# Mutating a minibinder against a GntR C-terminal domain-containing protein

The target is a GntR C-terminal domain-containing protein from Rhodobacterales.

Target sequence: MLSRDGRSLIVASLDHNQMAELYVVRGELEGLAARLAARHATAEEVRVLREMVEEDDALRDNPAALARANRRFHKQIHLASHNRYLVQQLDLVHRSMALMATSSLAVHGRGAIAQDEHNNIVKMIEQRNEDGADEALRLHISVAFMTRLKQDAARRKEEG

Starting binder: SIIEIIREKINNPDKQEELMDILDDYIFTYAEEKGGIDNASKDNEEFRIALAAYKYLFEKKYRQ

A model of the two together, with the target as the first chain:
């Protein structure tokens, strides 16, 4: 990115707005997926989610591996919602995120926090707590978005 | 290599969903390691090609 003036700055601002809009939609749809998973997930699907959280905990210091694990974890929740139309919309959201390069897992300490958030989501699903699962996943998305905004602001200040 | 996978699958409609999943994983993983797409793009021509292929497939599938 060049300096803050002209077309480069305008483009950067539009990308930020697009990301914010996408994260609002993502939060709502992911929350619904967690709510439906708490209600509809089979015992086997719940066990898979628990195993994923336990296995992924070893990846806390490897952001690339954790990013792959995070994507698998979210996808498993989407599938456990047992709503094919919701899964289709979430596929679009997640593929749109790849185009925007939205990741916060490289931020110091974020990986450990994200795993704690994943554990809480699974706990809510294990308990069949629909409202709790919804809230936990929406919070997880909100924290991820705010972490990315903070990282972006810090990077621009350092670059100058 | 990701380039060989793209060559094999990109023109086969039956393989395009699989290719999108492969590219999605590749893009997220590499960009995470590099601190974002901009940084990843600077360092790696294969990444730029993968990203272009992904954008093409994305627009083809979700195109308005």
């Amino acid at each position: 990115m060049l300096s803050r003036d002209g077309r480069s700055l305008i483009v950067a601002s539009l990308d930020h707005n697009q990301m914010a809009e996408l994260y609002v939609v993502r939060g709502e749809l992911e929350g619904l997926a967690a709510r439906l998973a708490a209600r509809h997930a089979t015992a086997e699907e719940v066990r898979v989610l628990r195993e994923m959280v336990e296995e992924d905990d070893a990846l806390r210091d490897n952001p690339a591996a954790l990013a792959r694990a995070n994507r698998r974890f979210h996808k498993q929740i989407h599938l456990a919602s047992h709503n094919r139309y919701l899964v289709q919309q979430l596929d679009l959201v997640h593929r749109s995120m790849a185009l925007m390069a939205t990741s916060s897992l490289a931020v110091h300490g974020r990986g450990a926090i994200a795993q704690d958030e994943h554990n809480n989501i699974v706990k809510m699903i294990e308990q069949r707590n629909e409202d709790g699962a919804d809230e936990a996943l929406r919070l997880h998305i909100s924290v991820a978005f705010m972490t990315r905004l903070k990282q972006d602001a810090a990077r621009r200040k350092e670059e100058g | 290599s990701i380039i060989e996978i793209i060559r094999e699958k990109i023109n086969n409609p039956d393989k395009q969903e699989e290719l999108m999943d492969i590219l999605d994983d590749y893009i997220f993983t590499y960009a995470e390691e590099k601190g974002g797409i901009d940084n990843a793009s600077k360092d790696n021509e294969e990444f730029r090609i993968a990203l272009a292929a992904y954008k093409y497939l994305f627009e083809k599938k979700y195109r308005q």

All structures and outcomes here are computed, so each verdict reflects a predicted interface and not a measured affinity.

## Aspartate 24 to glutamate, phenylalanine 58 to glutamine

In the starting binder, our first template, Asp24 forms a salt bridge with target Arg71, and Phe58 lies against target Leu92, Arg95, Ser96 and Leu99. Mutating both gives a predicted loss. The model cannot place this binder reliably, so there are no new contacts to read. A polar amide may suit that leucine-lined patch poorly, but either mutation could be responsible.

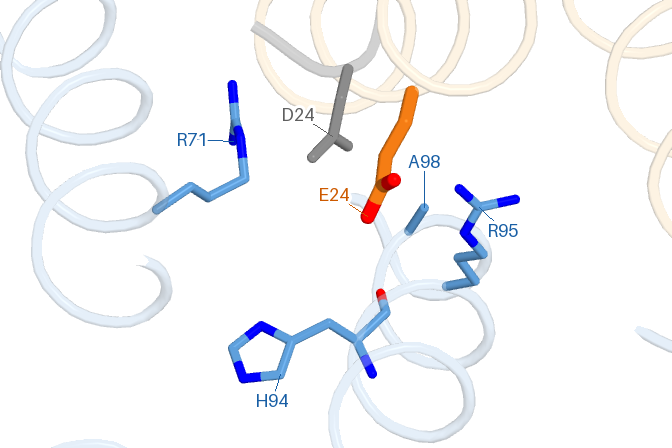
Aspartate 24 to glutamate, with the old side chain gray, the new one orange, and target Arg71, His94, Arg95 and Ala98 blue. Here and below, any dashes link polar atoms that lie close in one sampled model; some don't hold up in repeat predictions, and the text doesn't count them.

## Glycine 35 to proline, leucine 51 to tyrosine

Gly35, in a binder loop, grazes target Arg155, while Leu51 on helix 4 has no lasting contact. The modelled interface improves, and this design becomes the template.

Tyr51 rests on target Leu99 and hydrogen-bonds to its backbone, and Pro35 meets target Ala106. The binder shifts, and its Ile37 leaves target Ala101. Tyrosine's longer reach and a stiffer loop could both help.

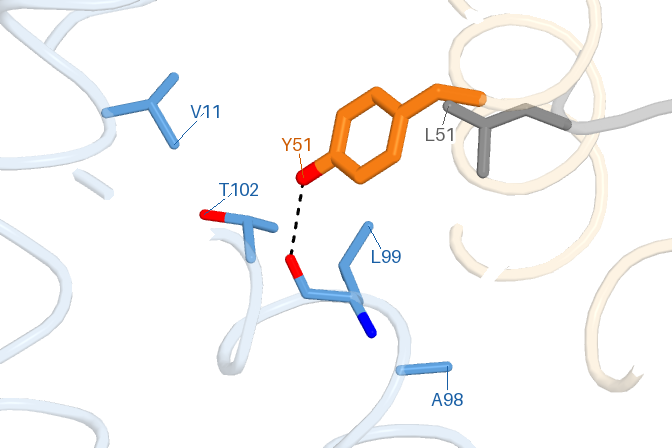
Leucine 51 to tyrosine, with target Val11, Ala98, Leu99 and Thr102.

## Proline 35 to serine, lysine 61 to tryptophan, tyrosine 62 to tryptophan

Binder Pro35 touches target Ala106, and Lys61 sits near the like charge of target Arg95. Binder Tyr62 lies against target Leu92 and Arg95, hydrogen-bonding to the latter. The predicted effect of replacing all three is negative.

Both tryptophans reach Leu92, Trp61 also covers Arg95, and the Ser35 backbone bonds to target Arg155. However, Arg95 loses the tyrosine hydrogen bond and its salt bridge with binder Glu17. That may outweigh the additions, which include a bridge from binder Asp25 to target Arg68.

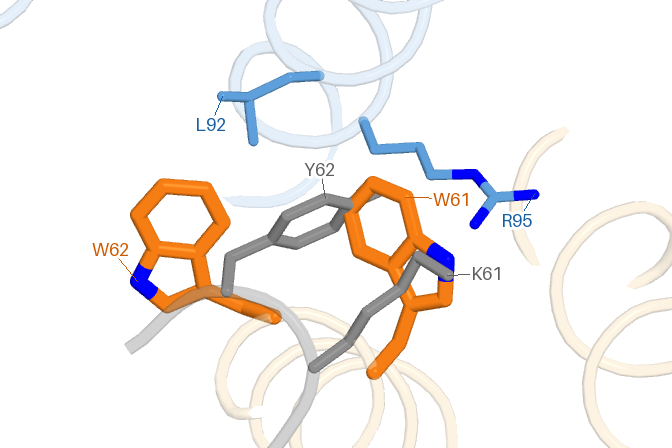
Lysine 61 and tyrosine 62 to tryptophan, beside target Leu92 and Arg95.

## Aspartate 24 to alanine

In the template's pose, Asp24 on helix 2 only skims target Arg71, His94, Arg95 and Ala98. Trimmed to alanine, the design is expected to be a stronger binder, and the mutation is kept.

Ala24 itself just brushes His94 and Ala98, but the binder resettles and its Phe28 gains contact with His94. Probably a carboxylate without a firm partner is costly here, and a methyl group lets the helix sit more comfortably.

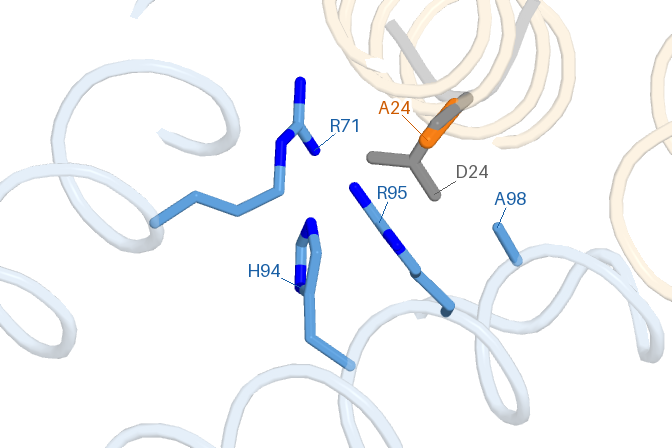
Aspartate 24 to alanine, facing target Arg71, His94, Arg95 and Ala98.

## Phenylalanine 28 to glutamine

The ring of binder Phe28 nestles among target Arg71, His94, Met97 and Ala98. With glutamine there, the modelled interface deteriorates. Gln28 keeps Arg71 and Ala98 but gives up His94 and Met97, suggesting that this site needs a broad nonpolar surface.

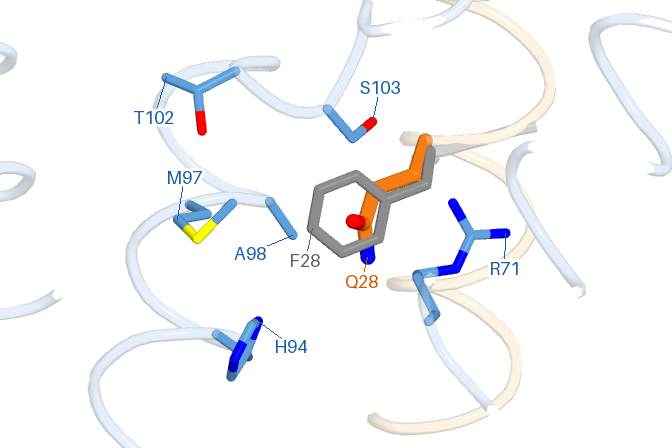
Phenylalanine 28 to glutamine, among target residues including Arg71, His94, Met97 and Ala98.

## Isoleucine 27 to valine, glutamate 45 to glutamine

Binder Ile27 leans on target Ala101, whereas Glu45 has no regular partner on the target. The double mutant is less likely to bind, by the model. Val27 hardly reaches target Ala98 and Ala101, and Gln45 stays out of contact. Thinner packing is a plausible cause, though the charge removed at 45 may also matter.

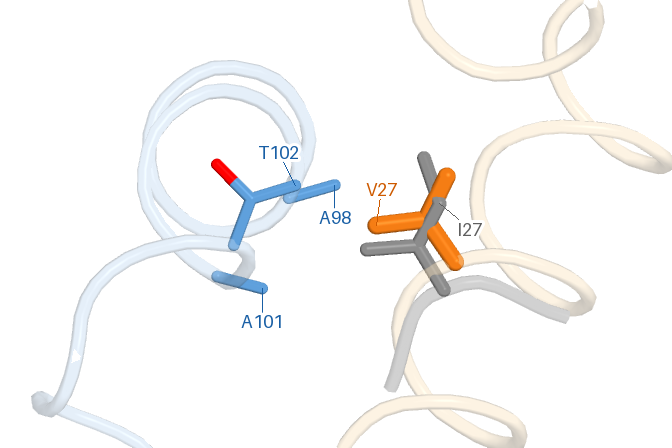
Isoleucine 27 to valine, near target Ala98, Ala101 and Thr102.

## Glutamate 32 to arginine, glutamate 45 to arginine

These mutations reverse the charges of binder Glu32, which rests on target Ala67, and Glu45, which is outside the interface. The result is a large predicted loss.

The binder moves, with Arg32 now against target Val107 and Arg45 still unengaged. So much added positive charge probably sits badly with an arginine-rich target surface.

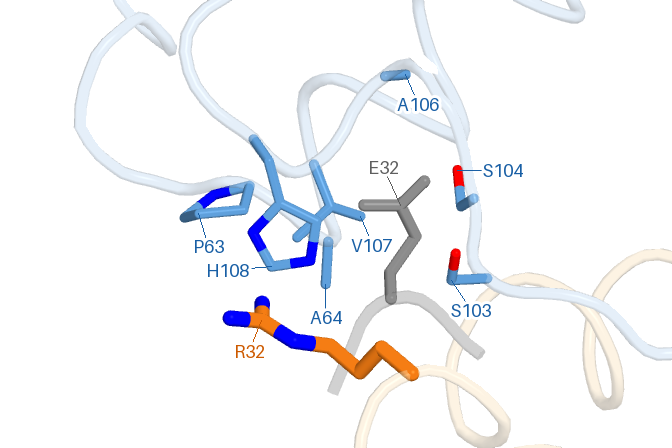
Glutamate 32 to arginine, with target residues including Ala64, Ser103 and Val107.

## Glutamate 32 to glutamine

Here binder Glu32, against target Ala67, trades its carboxylate for an amide of similar size. A weaker binder is expected. Gln32 retains the Ala67 contact, so packing does not explain the result; the negative charge itself seems useful.

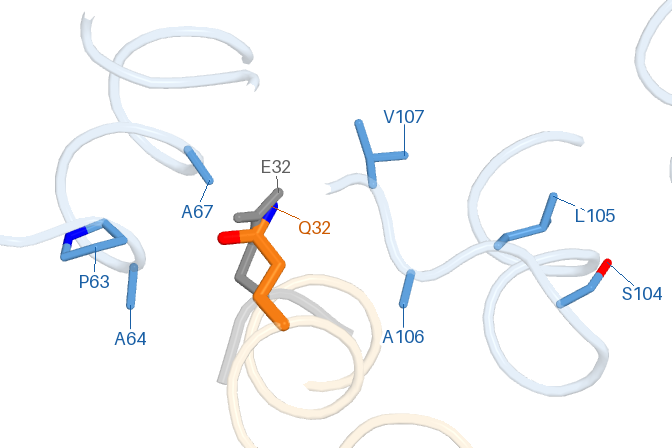
Glutamate 32 to glutamine, with target residues including Ala64, Ala67 and Leu105.

## Isoleucine 49 to alanine, tyrosine 54 to serine

On binder helix 4, Ile49 makes no persistent target contact, while Tyr54 covers target Arg95, Ala98 and Leu99 and hydrogen-bonds to the Arg95 backbone. When both are shortened, the modelled interface deteriorates sharply.

Ser54 scarcely reaches Leu99, the pose changes, and binder Lys55 comes off that leucine. Serine likely leaves a gap, although losing Ile49 could also disturb the binder's fold.

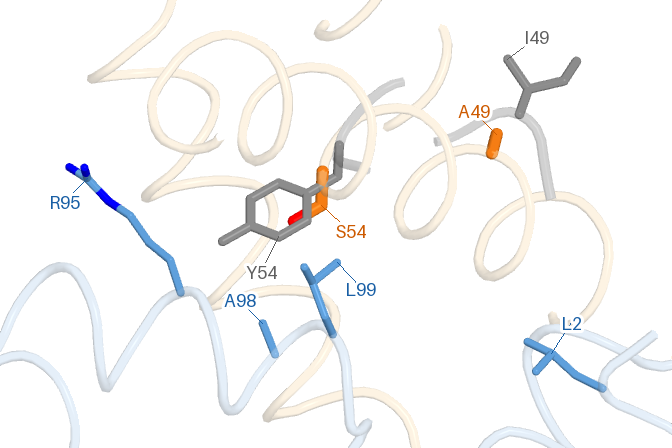
Tyrosine 54 to serine and isoleucine 49 to alanine, with target Leu2, Arg95, Ala98 and Leu99.

## Isoleucine 27 to tyrosine, tyrosine 54 to tryptophan, lysine 55 to valine

In the template, Ile27 meets target Ala101, Tyr54 spans target Arg95, Ala98 and Leu99, and Lys55 adjoins Leu99. By the model, the triple mutant is far less likely to bind. No dependable arrangement of the complex emerges. The larger rings may crowd the target helix, but there are no contacts to confirm this.

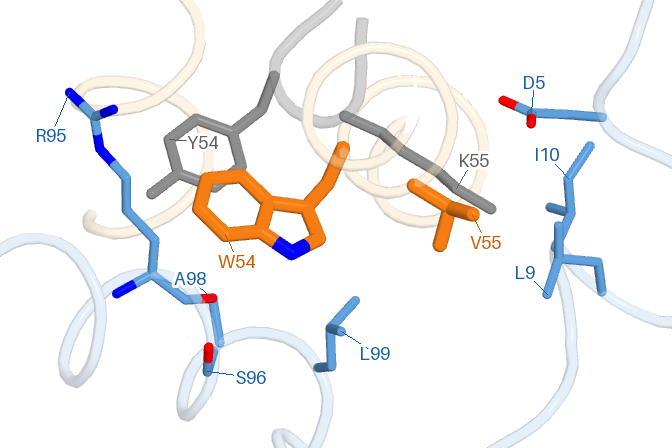
Tyrosine 54 to tryptophan and lysine 55 to valine, with target residues including Arg95, Ala98 and Leu99.

## Tyrosine 30 to lysine, lysine 34 to asparagine, tyrosine 54 to leucine

Binder Tyr30 and Lys34 have no consistent target partners; Tyr54 bonds to the backbone of target Arg95 and lies over Arg95, Ala98 and Leu99. Together the mutations bring a predicted gain, and all three enter the template.

Leu54 sits against Leu99, while Lys30 and Asn34 stay clear of the target. Binder Lys61 eases away from the like charge of Arg95, and binder Glu33 and Lys55 lose their packing on target Ala64 and Leu99, respectively. The backbone hydrogen bond appears dispensable. Leucine may supply nonpolar bulk that serine lacks without tryptophan's size, but the other mutations could share the credit.

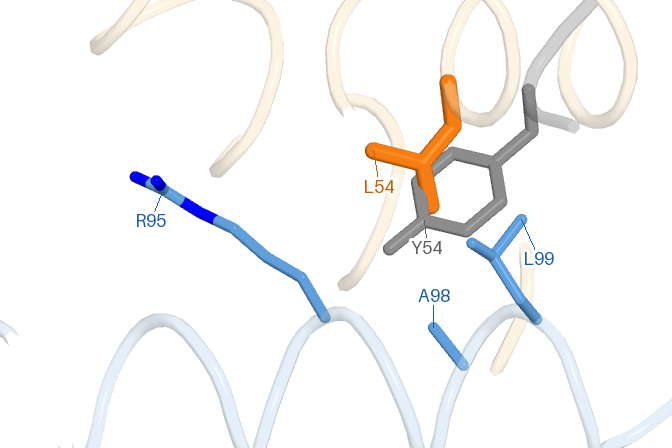
Tyrosine 54 to leucine, opposite target Arg95, Ala98 and Leu99.

## Aspartate 25 to tyrosine, tyrosine 62 to valine

Binder Asp25 now forms a salt bridge with target Arg71, and Tyr62 touches target Leu92 while hydrogen-bonding to Arg95. Replacing them has a strongly negative predicted effect. The model finds no convincing placement, perhaps because both target arginines lose a polar partner at once.

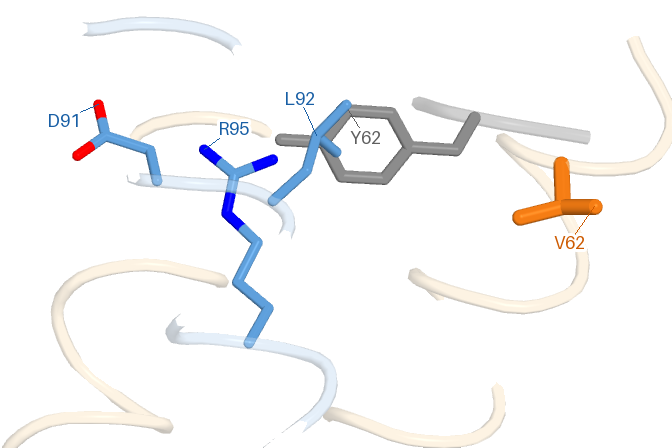
Tyrosine 62 to valine, near target Asp91, Leu92 and Arg95.

## Tyrosine 51 to serine, phenylalanine 58 to valine

Binder Tyr51 contacts target Leu99 and Thr102 and bonds to the Leu99 backbone; Phe58 covers target Leu92, Arg95, Ser96 and Leu99. Without these rings, the design is expected to bind more weakly.

Ser51 only grazes Leu99, and Val58 keeps just Arg95. The binder shifts, returning its Lys55 to Leu99 and its Lys61 toward Arg95. Reduced cover of the target leucines is the likely cost, though it cannot be divided between the mutations.

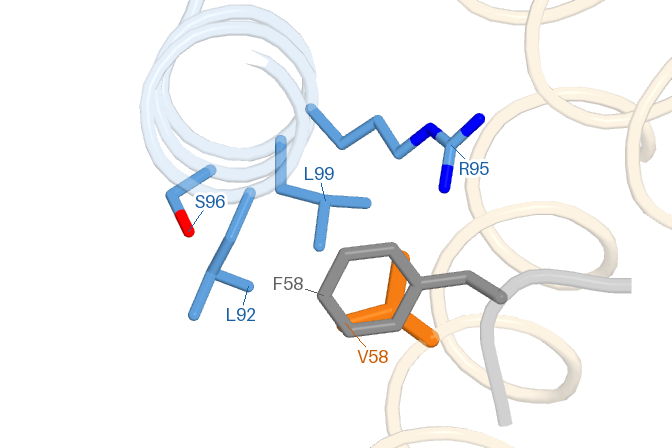
Phenylalanine 58 to valine, with target Leu92, Arg95, Ser96 and Leu99.

## Aspartate 25 to glutamate, phenylalanine 28 to asparagine, glutamate 32 to glutamine

Binder Asp25 and Glu32 both form salt bridges with target Arg71, and Glu32 also touches target Ala67. Between them, Phe28 contacts target Arg71, His94, Met97, Ala98 and Ala101. The predicted loss is large.

In a shifted pose, Glu25 merely lies against Arg71, and both bridges are gone. Asn28 hydrogen-bonds to His94 and the backbone of His94 and Ala98, and Gln32 to target Ser103. These new bonds apparently cannot replace aromatic packing and charge pairing.

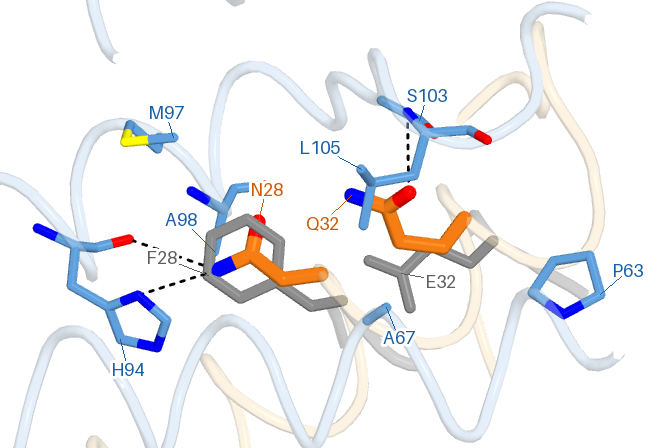
Phenylalanine 28 to asparagine and glutamate 32 to glutamine, with target residues including Ala67, His94, Ala98 and Ser103.

## Lysine 55 to tryptophan

Lys55 of the template makes only glancing contact with target Leu99. Tryptophan makes binding less likely, by the model. Trp55 does settle on Leu99, but the pose moves, so accommodating the ring may compromise the fit elsewhere.

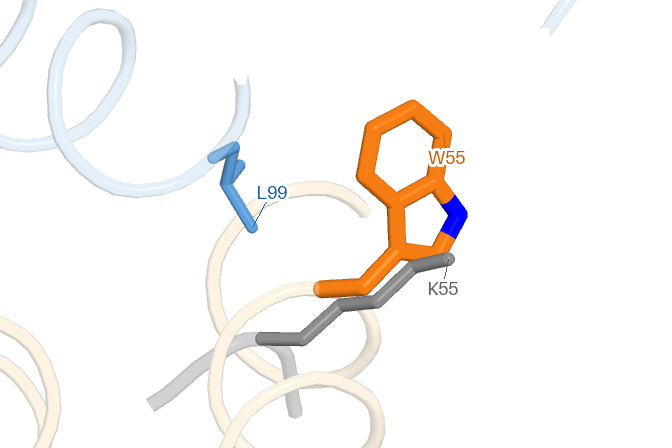
Lysine 55 to tryptophan, beside target Leu99.

## Alanine 24 to histidine, lysine 61 to glutamate

Binder Ala24 lightly touches target His94 and Ala98, as Lys61 does target Arg95. This design is expected to be a much weaker binder, and its position on the target is uncertain. Glutamate near an arginine looks reasonable, so crowding by His24 is the more natural suspect, although neither mutation is tested alone.

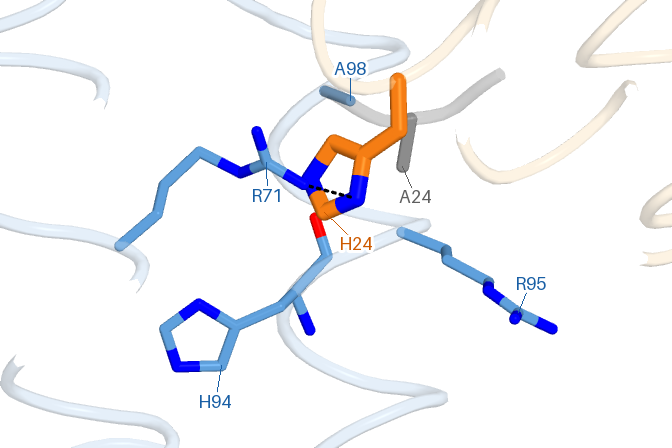
Alanine 24 to histidine, with target Arg71, His94, Arg95 and Ala98.

## Glutamate 17 to proline, phenylalanine 47 to leucine, lysine 55 to glutamine

Binder Glu17 forms a salt bridge with target Arg95, Phe47 rests on target Thr102, and Lys55 skims target Leu99. The modelled interface deteriorates with these mutations.

Pro17 offers Arg95 a backbone hydrogen bond in place of the bridge, Leu47 loses touch with the target, and Gln55 remains marginal. The missing charge, the missing ring or proline's strain on helix 2 could each contribute.

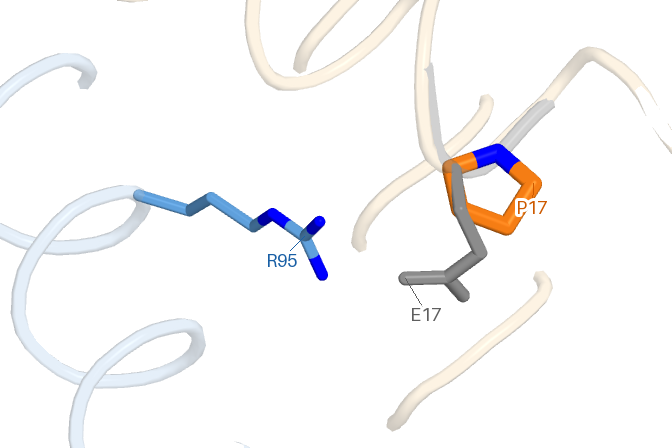
Glutamate 17 to proline near target Arg95, with the old binder laid onto the new pose.

## The resulting design and what the target favors

The best design comes from tyrosine 30 to lysine, lysine 34 to asparagine and tyrosine 54 to leucine, added to glycine 35 to proline, leucine 51 to tyrosine and aspartate 24 to alanine. It shows a large predicted gain over the start, with a confidently modelled interface.

Its sequence: SIIEIIREKINNPDKQEELMDILADYIFTKAEENPGIDNASKDNEEFRIAYAALKYLFEKKYRQ

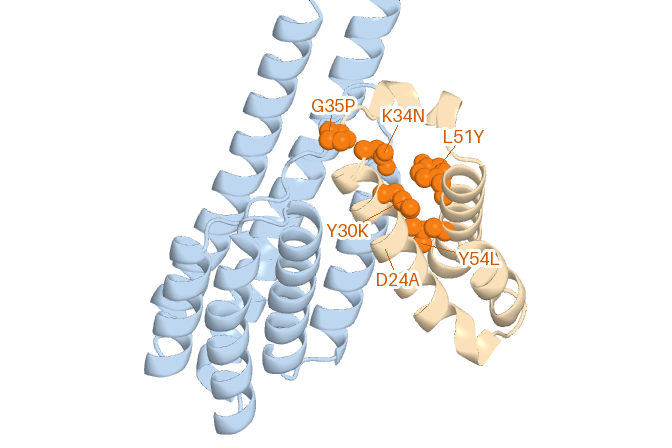
The whole final complex, with the target pale blue, the binder pale orange and the side chains that differ from the start as orange spheres.

The predictions favor nonpolar cover of the target from Leu92 to Thr102. On binder helix 2, that means an aromatic ring at 28, against target His94, Met97 and Ala98, with isoleucine beside it at 27. On helix 4, Tyr51, a medium-sized Leu54 and Phe58 surround target Leu99, Tyr51 bonds to its backbone, and Phe47 meets target Thr102. Support for these helix 4 choices comes from combined mutations.

Around this patch, the predictions favor acidic and hydrogen-bonding partners for the target's arginines: binder Asp25, Thr29 and Glu32 for Arg71, and binder Glu17, Asp21 and Tyr62 for Arg95. Binder position 24 does best small and uncharged.

Single mutations in the model argue against a polar amide at 28, removing the charge at 32, and tryptophan at 55. With less certainty, combined ones argue against very small or very large residues at 54, stripping the rings from 51 and 58, and turning the binder's acids into arginines.